Sequence edits to a minibinder directed at a DUF7673 domain

The target was a DUF7673 domain-containing protein from Pseudomonadota, and the sequence used may represent a single domain of it.

The target sequence was: MRPDQMTATERAALERLLEHARGDTHQSRRVADFLLAWWNAGACGAYDLTTGWAVDEAIAEDLCVVFRLATRANSYPDTLGYGPQFEAVVRSWRPELVKEH

The starting binder, a minibinder of 76 residues, was: GPSGDSPPDRRFARQHLLQDERFARFIMRQEGLSPARKVKRLRRAQSRLERRLGAGSRAARIFARVVRSLERELAS

Modelled complex:
């Protein structure tokens, strides 16, 4: 999937989730876990669906939109133009992949 | 042939190979990781791909060659 094949609704939902993942709350972590399972489930962990019970409803709605996007995209976030933004989420929430302790 | 090699199966294998190649490039760019740590991450990714697709699969063999090449680069 190319960036121009993403709908405005999908783009807005993904960008809202990326902004939530920049936060430092428990919900920020749950959103980051979702995004990083798409980025690389092997390196970052698979997504636990039950964490969706512990986010605001607007976030849960955006998770559903982006799940459908990821399924139909047959590609990773960097091919949609979001490589740097997802790598920022990796640095914040999986620091062990970026630096030694 | 199509037996056991359906379009979804081929896409799955291709996408996982592409992701692991992308992950390998990401790891190589990390200035905060020692060469030894980079090798460890690359080998873990290789092992995961082999378990997922089989070590004899085309995708796993291609990635194994990528990892060996990167290991030589890190050793130089």
């Amino acid at each position: 999937m190319r960036p121009d094949q993403m709908t405005a609704t999908e783009r807005a939902a993904l960008e809202r989730l990326l902004e939530h993942a920049r936060g430092d709350t428990h919900q920020s972590r749950r959103v980051a876990d979702f995004l990083l399972a798409w980025w690389n489930a092997g390196a970052c962990g698979a997504y636990d669906l039950t964490t969706g019970w512990a986010v605001d409803e607007a976030i849960a709605e955006d998770l559903c939109v982006v799940f459908r996007l990821a399924t139909r995209a047959n590609s990773y976030p960097d091919t949609l133009g979001y490589g740097p933004q997802f790598e920022a989420v990796v640095r914040s929430w999986r620091p062990e992949l970026v630096k030694e302790h | 042939g199509p037996s056991g090699d359906s379009p979804p199966d081929r896409r799955f294998a291709r996408q996982h190979l592409l992701q692991d190649e992308r992950f390998a490039r990401f790891i190589m760019r990390q200035e905060g990781l020692s060469p030894a740590r980079k090798v460890k991450r690359l080998r873990r990714a290789q092992s995961r791909l082999e378990r997922r697709l089989g070590a004899g699969s085309r995708a796993a063999r291609i990635f194994a060659r990528v990892v060996r090449s990167l290991e030589r680069e890190l050793a130089s």

The site on the target comprised Trp39, Asn40, Gly42 and Ala43, a largely polar stretch from Asn74 to Thr79, helical Glu87 and Val90, and the C-terminal segment from Glu96 to Glu100. The binder faced it with two helices and their connecting loop. All structures and outcomes described here were computed, and none was measured in an experiment.

At each step, a script made three edits to the parent sequence, the best binder found up to that point. Because they came together, no outcome could be assigned with certainty to one edit.

Step 1 changed arginine 11 to lysine, glutamine 30 to lysine and leucine 33 to valine, which was predicted to render the binder far less potent. In the binder's loop, Gln30 had rested against target Val98, and Leu33 against Leu97, Val98 and Lys99, while Arg11 only grazed target Asn74. The variant could not be placed reliably. Valine may have been too short to cover the same surface.

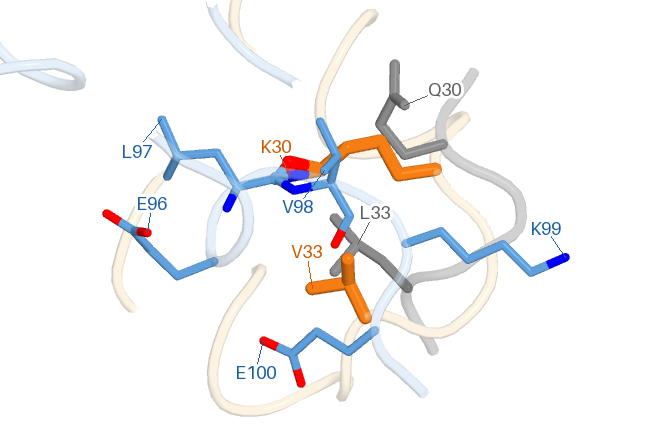
Leucine 33 to valine and glutamine 30 to lysine are shown beside target Glu96 to Glu100, with old side chains gray, new ones orange and target residues blue. Only one of the repeated predictions is pictured each time, with dashes for its possible hydrogen bonds; the discussion ignores those that don't recur across predictions.

Step 2 changed glutamine 15 to glutamate, leucine 33 to tyrosine and arginine 48 to tyrosine, leaving a much weaker binder in the model. Binder position 15 exchanged its hydrogen bond to the backbone of target Asn74 for contact with Ser75, and Tyr48 stayed against target Gly42. Binder Tyr33 kept the leucine's contacts, reached target Glu100 and added hydrogen bonds to the backbone of Glu96 and Leu97. These richer contacts did not explain the decline.

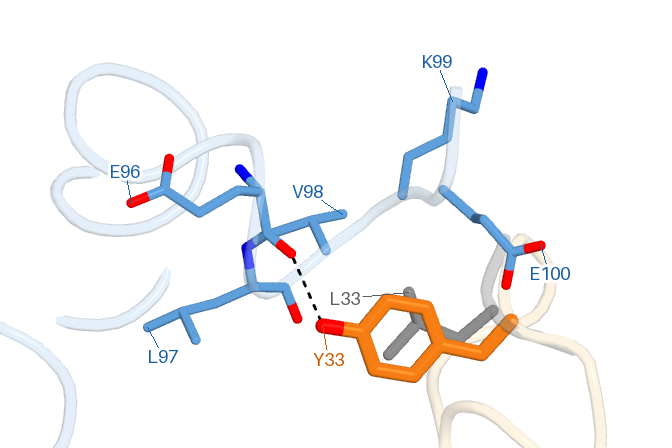
Leucine 33 to tyrosine is shown beside target Glu96 to Glu100.

With phenylalanine 26 to leucine, leucine 33 to methionine and arginine 48 to glutamine in step 3, binding was expected to decrease sharply. No dependable complex emerged. Phe26, in the binder's first helix, had lain against target Trp39, Glu87 and Val90, a surface that a flat ring may fill better than leucine. Methionine also made the loop's hydrophobic contact more flexible.

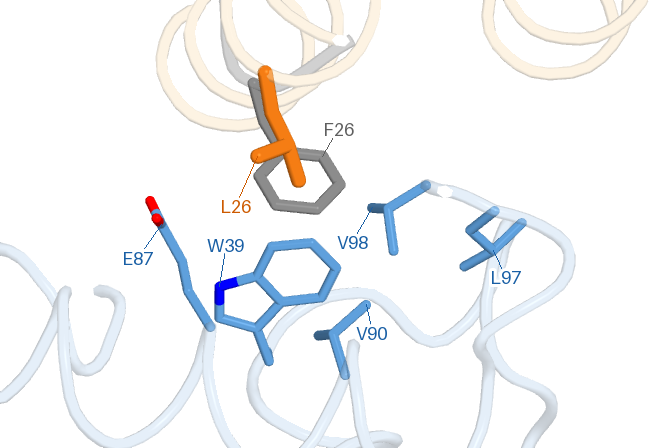
Phenylalanine 26 to leucine is shown with target Trp39, Glu87, Val90, Leu97 and Val98.

In step 4, our calculations indicated that proline 8 to glutamine, phenylalanine 12 to glutamine and arginine 48 to aspartate favored complex formation, and this variant became the parent sequence. Binder positions 8 and 12 had no persistent target contact before or after, and Asp48 merely brushed target Gly42, where arginine had packed. Binder Gln15 gained contact with target Ser75 but lost its hydrogen bond to Asn74. The contacts offered no clear explanation, although removing a proline and a possibly exposed ring might have suited the first helix.

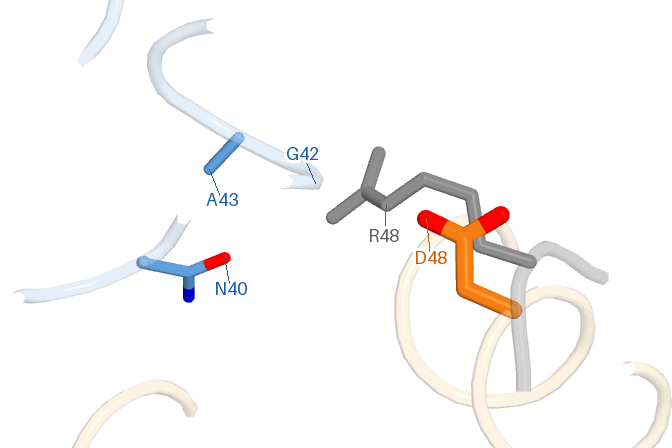
Arginine 48 to aspartate is shown with target Asn40, Gly42 and Ala43.

For step 5, phenylalanine 23 to methionine, glutamine 30 to arginine and leucine 33 to valine, predicted affinity fell steeply. Binder Phe23 had packed against target Trp39 and Ala43, and the two loop residues against the C-terminal segment. Both hydrophobic regions of the interface were thus altered at once, and the binding mode became uncertain.

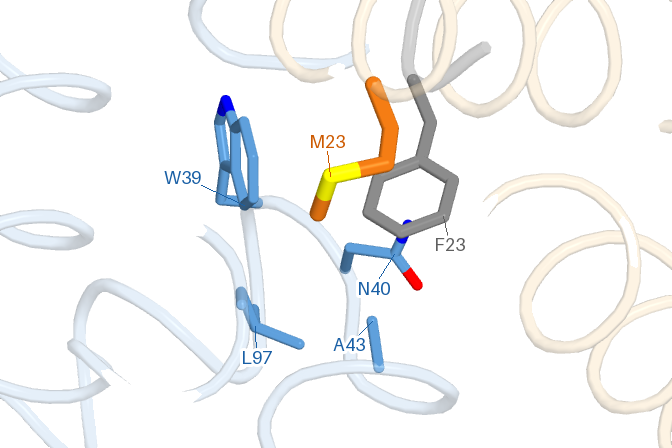
Phenylalanine 23 to methionine is shown with target Trp39, Asn40, Ala43 and Leu97.

Step 6 changed phenylalanine 23 to glutamate, arginine 41 to tyrosine and aspartate 48 to alanine, which was predicted to make the binder far less potent. No reliable arrangement was found. Glutamate would have brought a charge against nonpolar target Trp39 and Ala43. The second helix also lost Arg41, which had hydrogen-bonded to the backbone of target Glu96 and lain along Leu97.

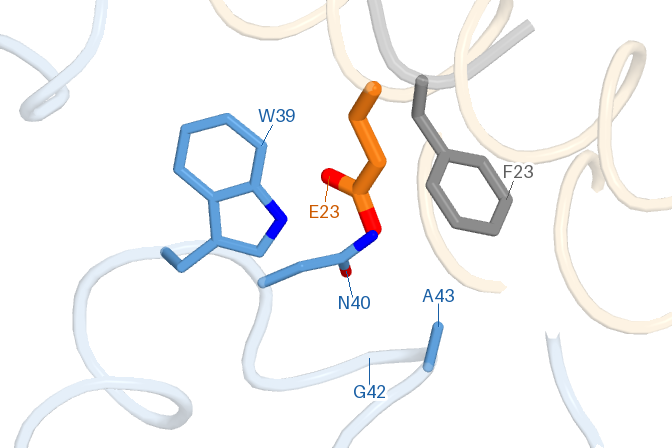
Phenylalanine 23 to glutamate is shown with target Trp39, Asn40, Gly42 and Ala43.

Step 7 changed glycine 1 to serine, arginine 11 to glutamate and glutamine 15 to alanine, leaving a stronger predicted binder that became the new parent sequence. Binder position 1 stayed clear of the target, while Glu11 and Ala15 touched the loop around target Asn74 more lightly than their predecessors. Nearby, binder Gln12 gained a hydrogen bond to target Asn74 and binder Gln19 one to Asp78, while binder Arg22 traded its salt bridge with Asp78 for a hydrogen bond to Thr79. Shorter side chains may have let the helix settle into this polar network.

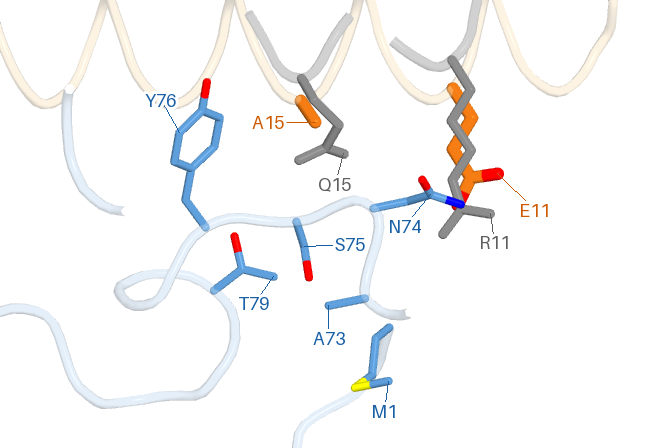
Glutamine 15 to alanine and arginine 11 to glutamate are shown with target Ala73 to Tyr76 and Thr79.

Once glutamate 21 to arginine, arginine 44 to aspartate and arginine 52 to lysine were considered in step 8, binding was expected to decrease. The binder adopted a different pose, in which its Lys52 met target Ala54, Val55 and Asp56, forming a salt bridge with the last. Binder position 44 lost its hydrogen bond to the backbone of target Gly42, and position 21 still made no lasting contact. The new salt bridge apparently did not compensate for the rearrangement.

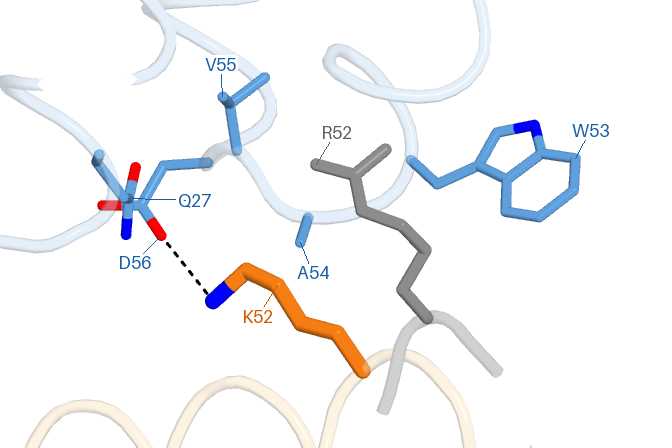
Arginine 52 to lysine is shown with target Gln27 and Trp53 to Asp56, the old binder being laid onto the new pose.

In step 9, the calculations indicated that arginine 22 to proline, phenylalanine 26 to tryptophan and arginine 41 to glutamine strongly disfavored complex formation. The variant had no credible placement. Proline could not replace binder Arg22 against target Asp78 and Thr79, and probably disturbed the helix. Tryptophan, like leucine earlier, may have been the wrong shape for position 26, while glutamine shortened the reach toward target Glu96.

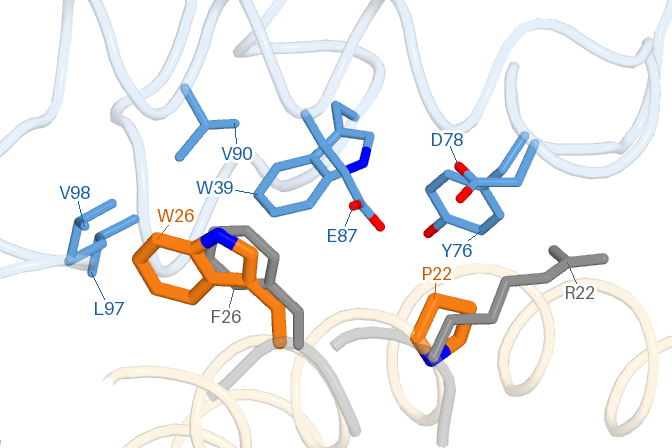
Phenylalanine 26 to tryptophan and arginine 22 to proline are overlaid on the parent's pose near target Trp39, Asp78, Glu87 and Val90.

Step 10 changed phenylalanine 23 to asparagine, arginine 29 to alanine and arginine 44 to asparagine, and predicted affinity dropped greatly. The complex was poorly defined. The edits removed the ring against target Trp39, the salt bridge from binder Arg29 to target Glu87, and the arginine bonded to target Gly42. Small, polar asparagine seemed a poor substitute for that ring.

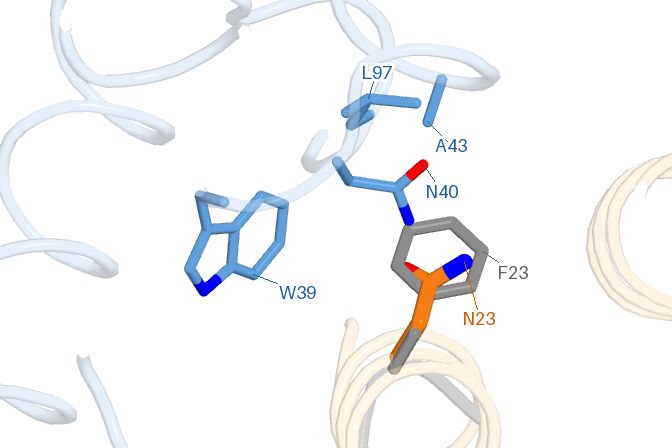
Phenylalanine 23 to asparagine is overlaid on the parent's pose near target Trp39, Asn40, Ala43 and Leu97.

Step 11 changed glutamine 12 to leucine, glycine 32 to tryptophan and serine 34 to lysine, which was predicted to render the binder much less potent. No trustworthy pose remained. Binder Gly32 had bonded backbone to backbone with target Glu100, which binder Ser34 also held by hydrogen bonds, and bulky replacements plausibly obstructed this close approach. Leucine could not reproduce the hydrogen bond from binder Gln12 to target Asn74.

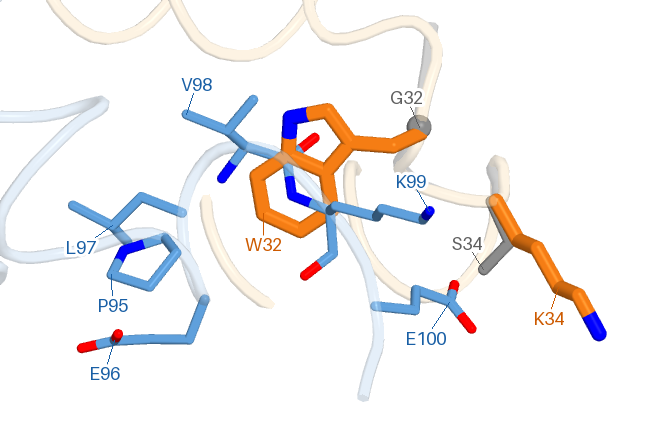
Glycine 32 to tryptophan and serine 34 to lysine are overlaid on the parent's pose beside target Pro95 to Glu100.

In step 12, glutamine 30 to leucine, leucine 33 to isoleucine and serine 34 to valine left a far weaker binder in the model. The pose was again unresolved. Valine lacked serine's hydroxyl for bonding to target Glu100, and side chains branched near the backbone may have distorted the loop. Hydrophobicity alone seemed insufficient against target Leu97 and Val98.

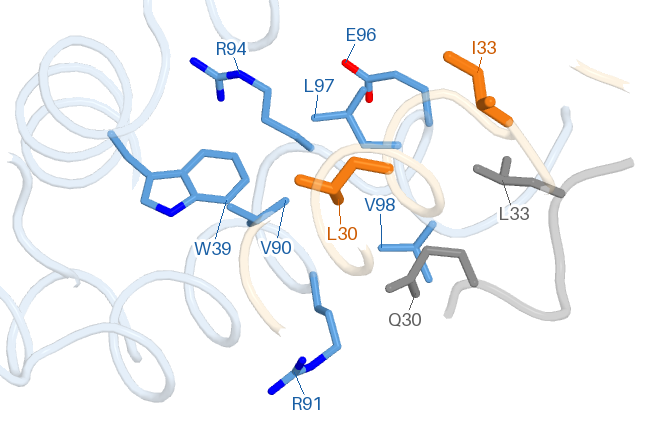
Leucine 33 to isoleucine and glutamine 30 to leucine are overlaid on the parent's pose near target Trp39, Val90 and Glu96 to Val98.

With aspartate 5 to leucine, glutamine 8 to glutamate and arginine 44 to aspartate in step 13, binding was expected to stay about level, and the parent sequence was retained. Binder Leu5 made no lasting contact, and Glu8 only skimmed target Asn74. The hydrogen bond from position 44 to target Gly42 disappeared, as did the contact of binder Arg37 with target Glu100. Both therefore appeared dispensable, and Asp44 alone was unlikely to explain step 8.

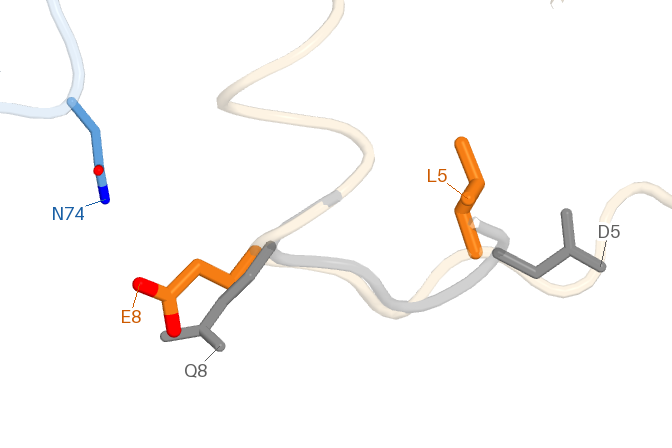
Glutamine 8 to glutamate and aspartate 5 to leucine are shown with target Asn74.

In step 14, our calculations indicated that phenylalanine 23 to tyrosine, glutamine 30 to tyrosine and arginine 44 to lysine heavily disfavored the complex. The variant could not be positioned with confidence. Even an added hydroxyl may have fitted poorly against target Trp39 and Ala43, although the bulky Tyr30 introduced beside target Val98 could equally have been responsible.

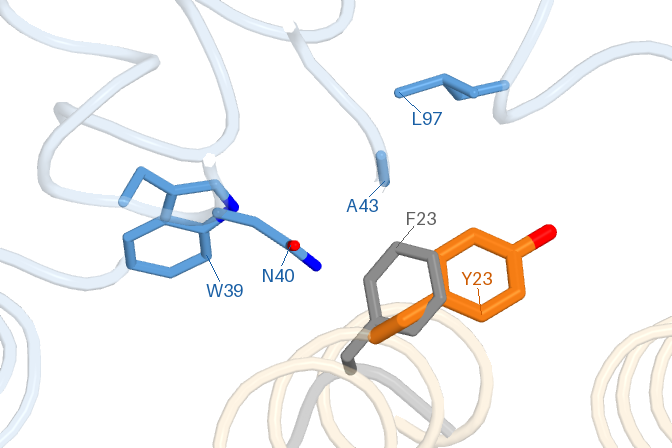
Phenylalanine 23 to tyrosine is shown with target Trp39, Asn40, Ala43 and Leu97.

For step 15, glutamine 19 to leucine, arginine 22 to lysine and phenylalanine 23 to alanine, predicted affinity was far lower. No convincing complex was obtained. Binder Gln19 had packed against target Tyr76 and linked Asp78 and the Trp39 backbone through hydrogen bonds, which leucine's side chain cannot form. Alanine probably left a gap where the ring had been, and lysine may not have preserved the bond to target Thr79.

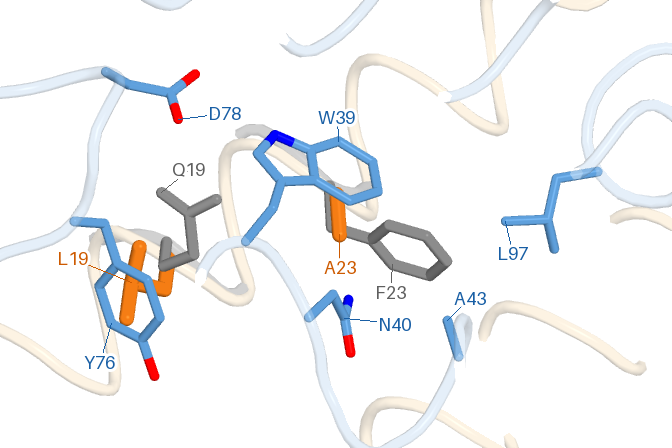
Phenylalanine 23 to alanine and glutamine 19 to leucine are overlaid on the parent's pose near target Trp39, Ala43, Tyr76 and Asp78.

Step 16 changed glutamine 12 to threonine, glycine 32 to valine and arginine 37 to tyrosine, which was predicted to make the binder far less potent. The pose changed. Binder Val32 now lay against target Trp39, Glu87 and Val98, its backbone pairing with Lys99 instead of Glu100. Binder Tyr37 left target Glu100 and bonded to Asn40, while Thr12 lost touch with Asn74. As in step 11, the parent's loop geometry may have required glycine.

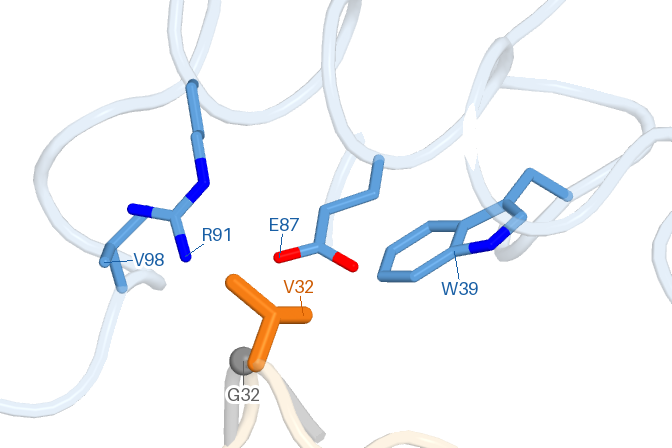
Glycine 32 to valine is shown with target Trp39, Glu87, Arg91 and Val98, the old binder being laid onto the new pose.

In step 17, glutamine 12 to glutamate, leucine 18 to phenylalanine and glutamine 19 to phenylalanine left a much weaker predicted binder. Binder Phe18 packed more fully against target Thr79, and Phe19 against Asn40 and Tyr76, but the hydrogen bonds from positions 12 and 19 vanished. Binder Arg22 reverted from its bond with target Thr79 to the Asp78 salt bridge. Aromatic packing seemed a poor exchange for the polar network.

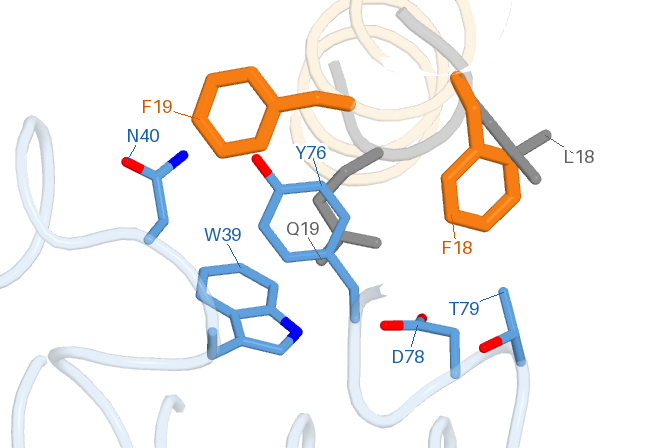
Glutamine 19 to phenylalanine and leucine 18 to phenylalanine are shown with target Trp39, Asn40, Tyr76, Asp78 and Thr79.

Once glutamate 11 to arginine, arginine 44 to alanine and aspartate 48 to arginine were considered in step 18, binding was expected to decrease. Binder Arg48 packed against target Gly42 and Ala43, whereas Arg11 and Ala44 had no lasting contacts. The three hydrogen bonds gained in step 7 were all lost. This suggested that the network depended on position 11, position 48 or both, despite their slight direct contact in the parent.

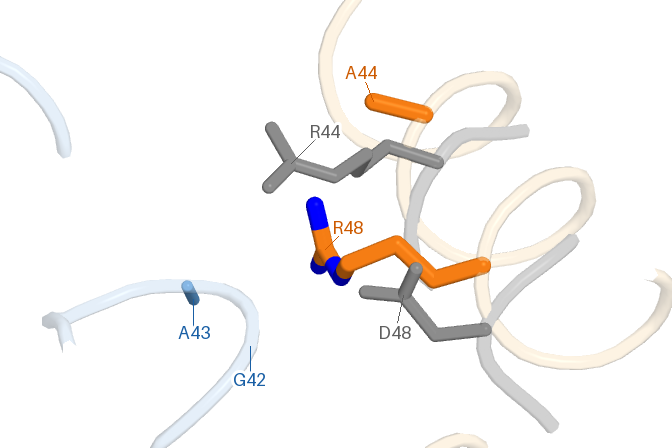
Aspartate 48 to arginine and arginine 44 to alanine are shown with target Gly42 and Ala43.

In step 19, the calculations indicated that phenylalanine 23 to isoleucine, leucine 33 to tyrosine and arginine 41 to phenylalanine strongly disfavored complex formation. No dependable pose was found. Isoleucine lacked a flat face for target Trp39, and two new rings may have crowded target Leu97. Phenylalanine also could not supply arginine's hydrogen bond to the backbone of target Glu96.

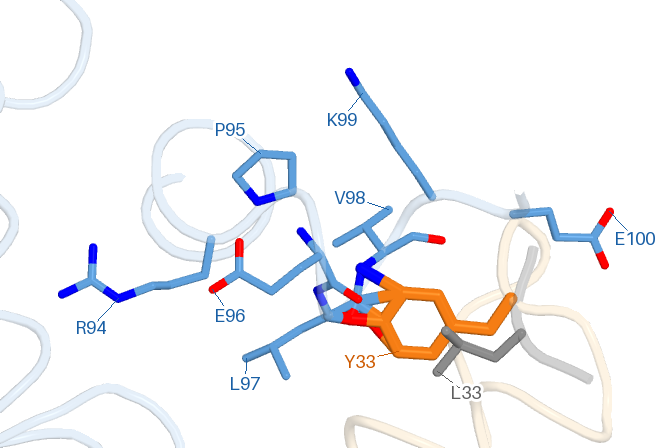
Leucine 33 to tyrosine is shown beside target Arg94 to Glu100.

The best design overall was that of step 7, which carried Gln8, Gln12 and Asp48 from step 4 together with Ser1, Glu11 and Ala15. It was predicted to bind far better than the starting design, through a confidently modelled interface that also included a hydrogen bond from binder His16 to target Tyr76.

Its sequence was: SPSGDSPQDREQARAHLLQDERFARFIMRQEGLSPARKVKRLRRAQSDLERRLGAGSRAARIFARVVRSLERELAS

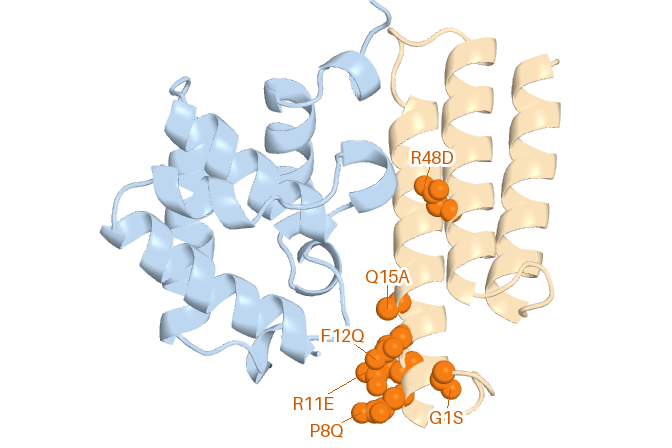
The whole final complex is shown with the target pale blue, the binder pale orange and side chains that differ from the start as orange spheres.

Taken together, the predictions favored a binder with phenylalanine at positions 23 and 26, against target Trp39 and its neighbors, and leucine at position 33, against target Leu97 to Lys99. Every variant that replaced one of these fared far worse, even with similar side chains, though always alongside other edits. The same held for binder Gln30 beside target Val98, Gly32 and Ser34 at target Glu100, and Arg41 at the Glu96 backbone. Binder Arg29 supplied a positive charge for target Glu87, but was replaced only once.

Along the target's polar stretch from Asn74 to Thr79, the predictions favored hydrogen-bonding side chains, namely binder Gln12, Gln19 and Arg22, accompanied by a small residue at position 15 and acidic ones at 11 and 48. Binder positions 5, 8 and 44 appeared more tolerant. They argued against bulk or added branching in the loop, proline within the binding helix and hydrophobic replacements for the bonding glutamines, and additional contacts alone did not signal better predicted binding.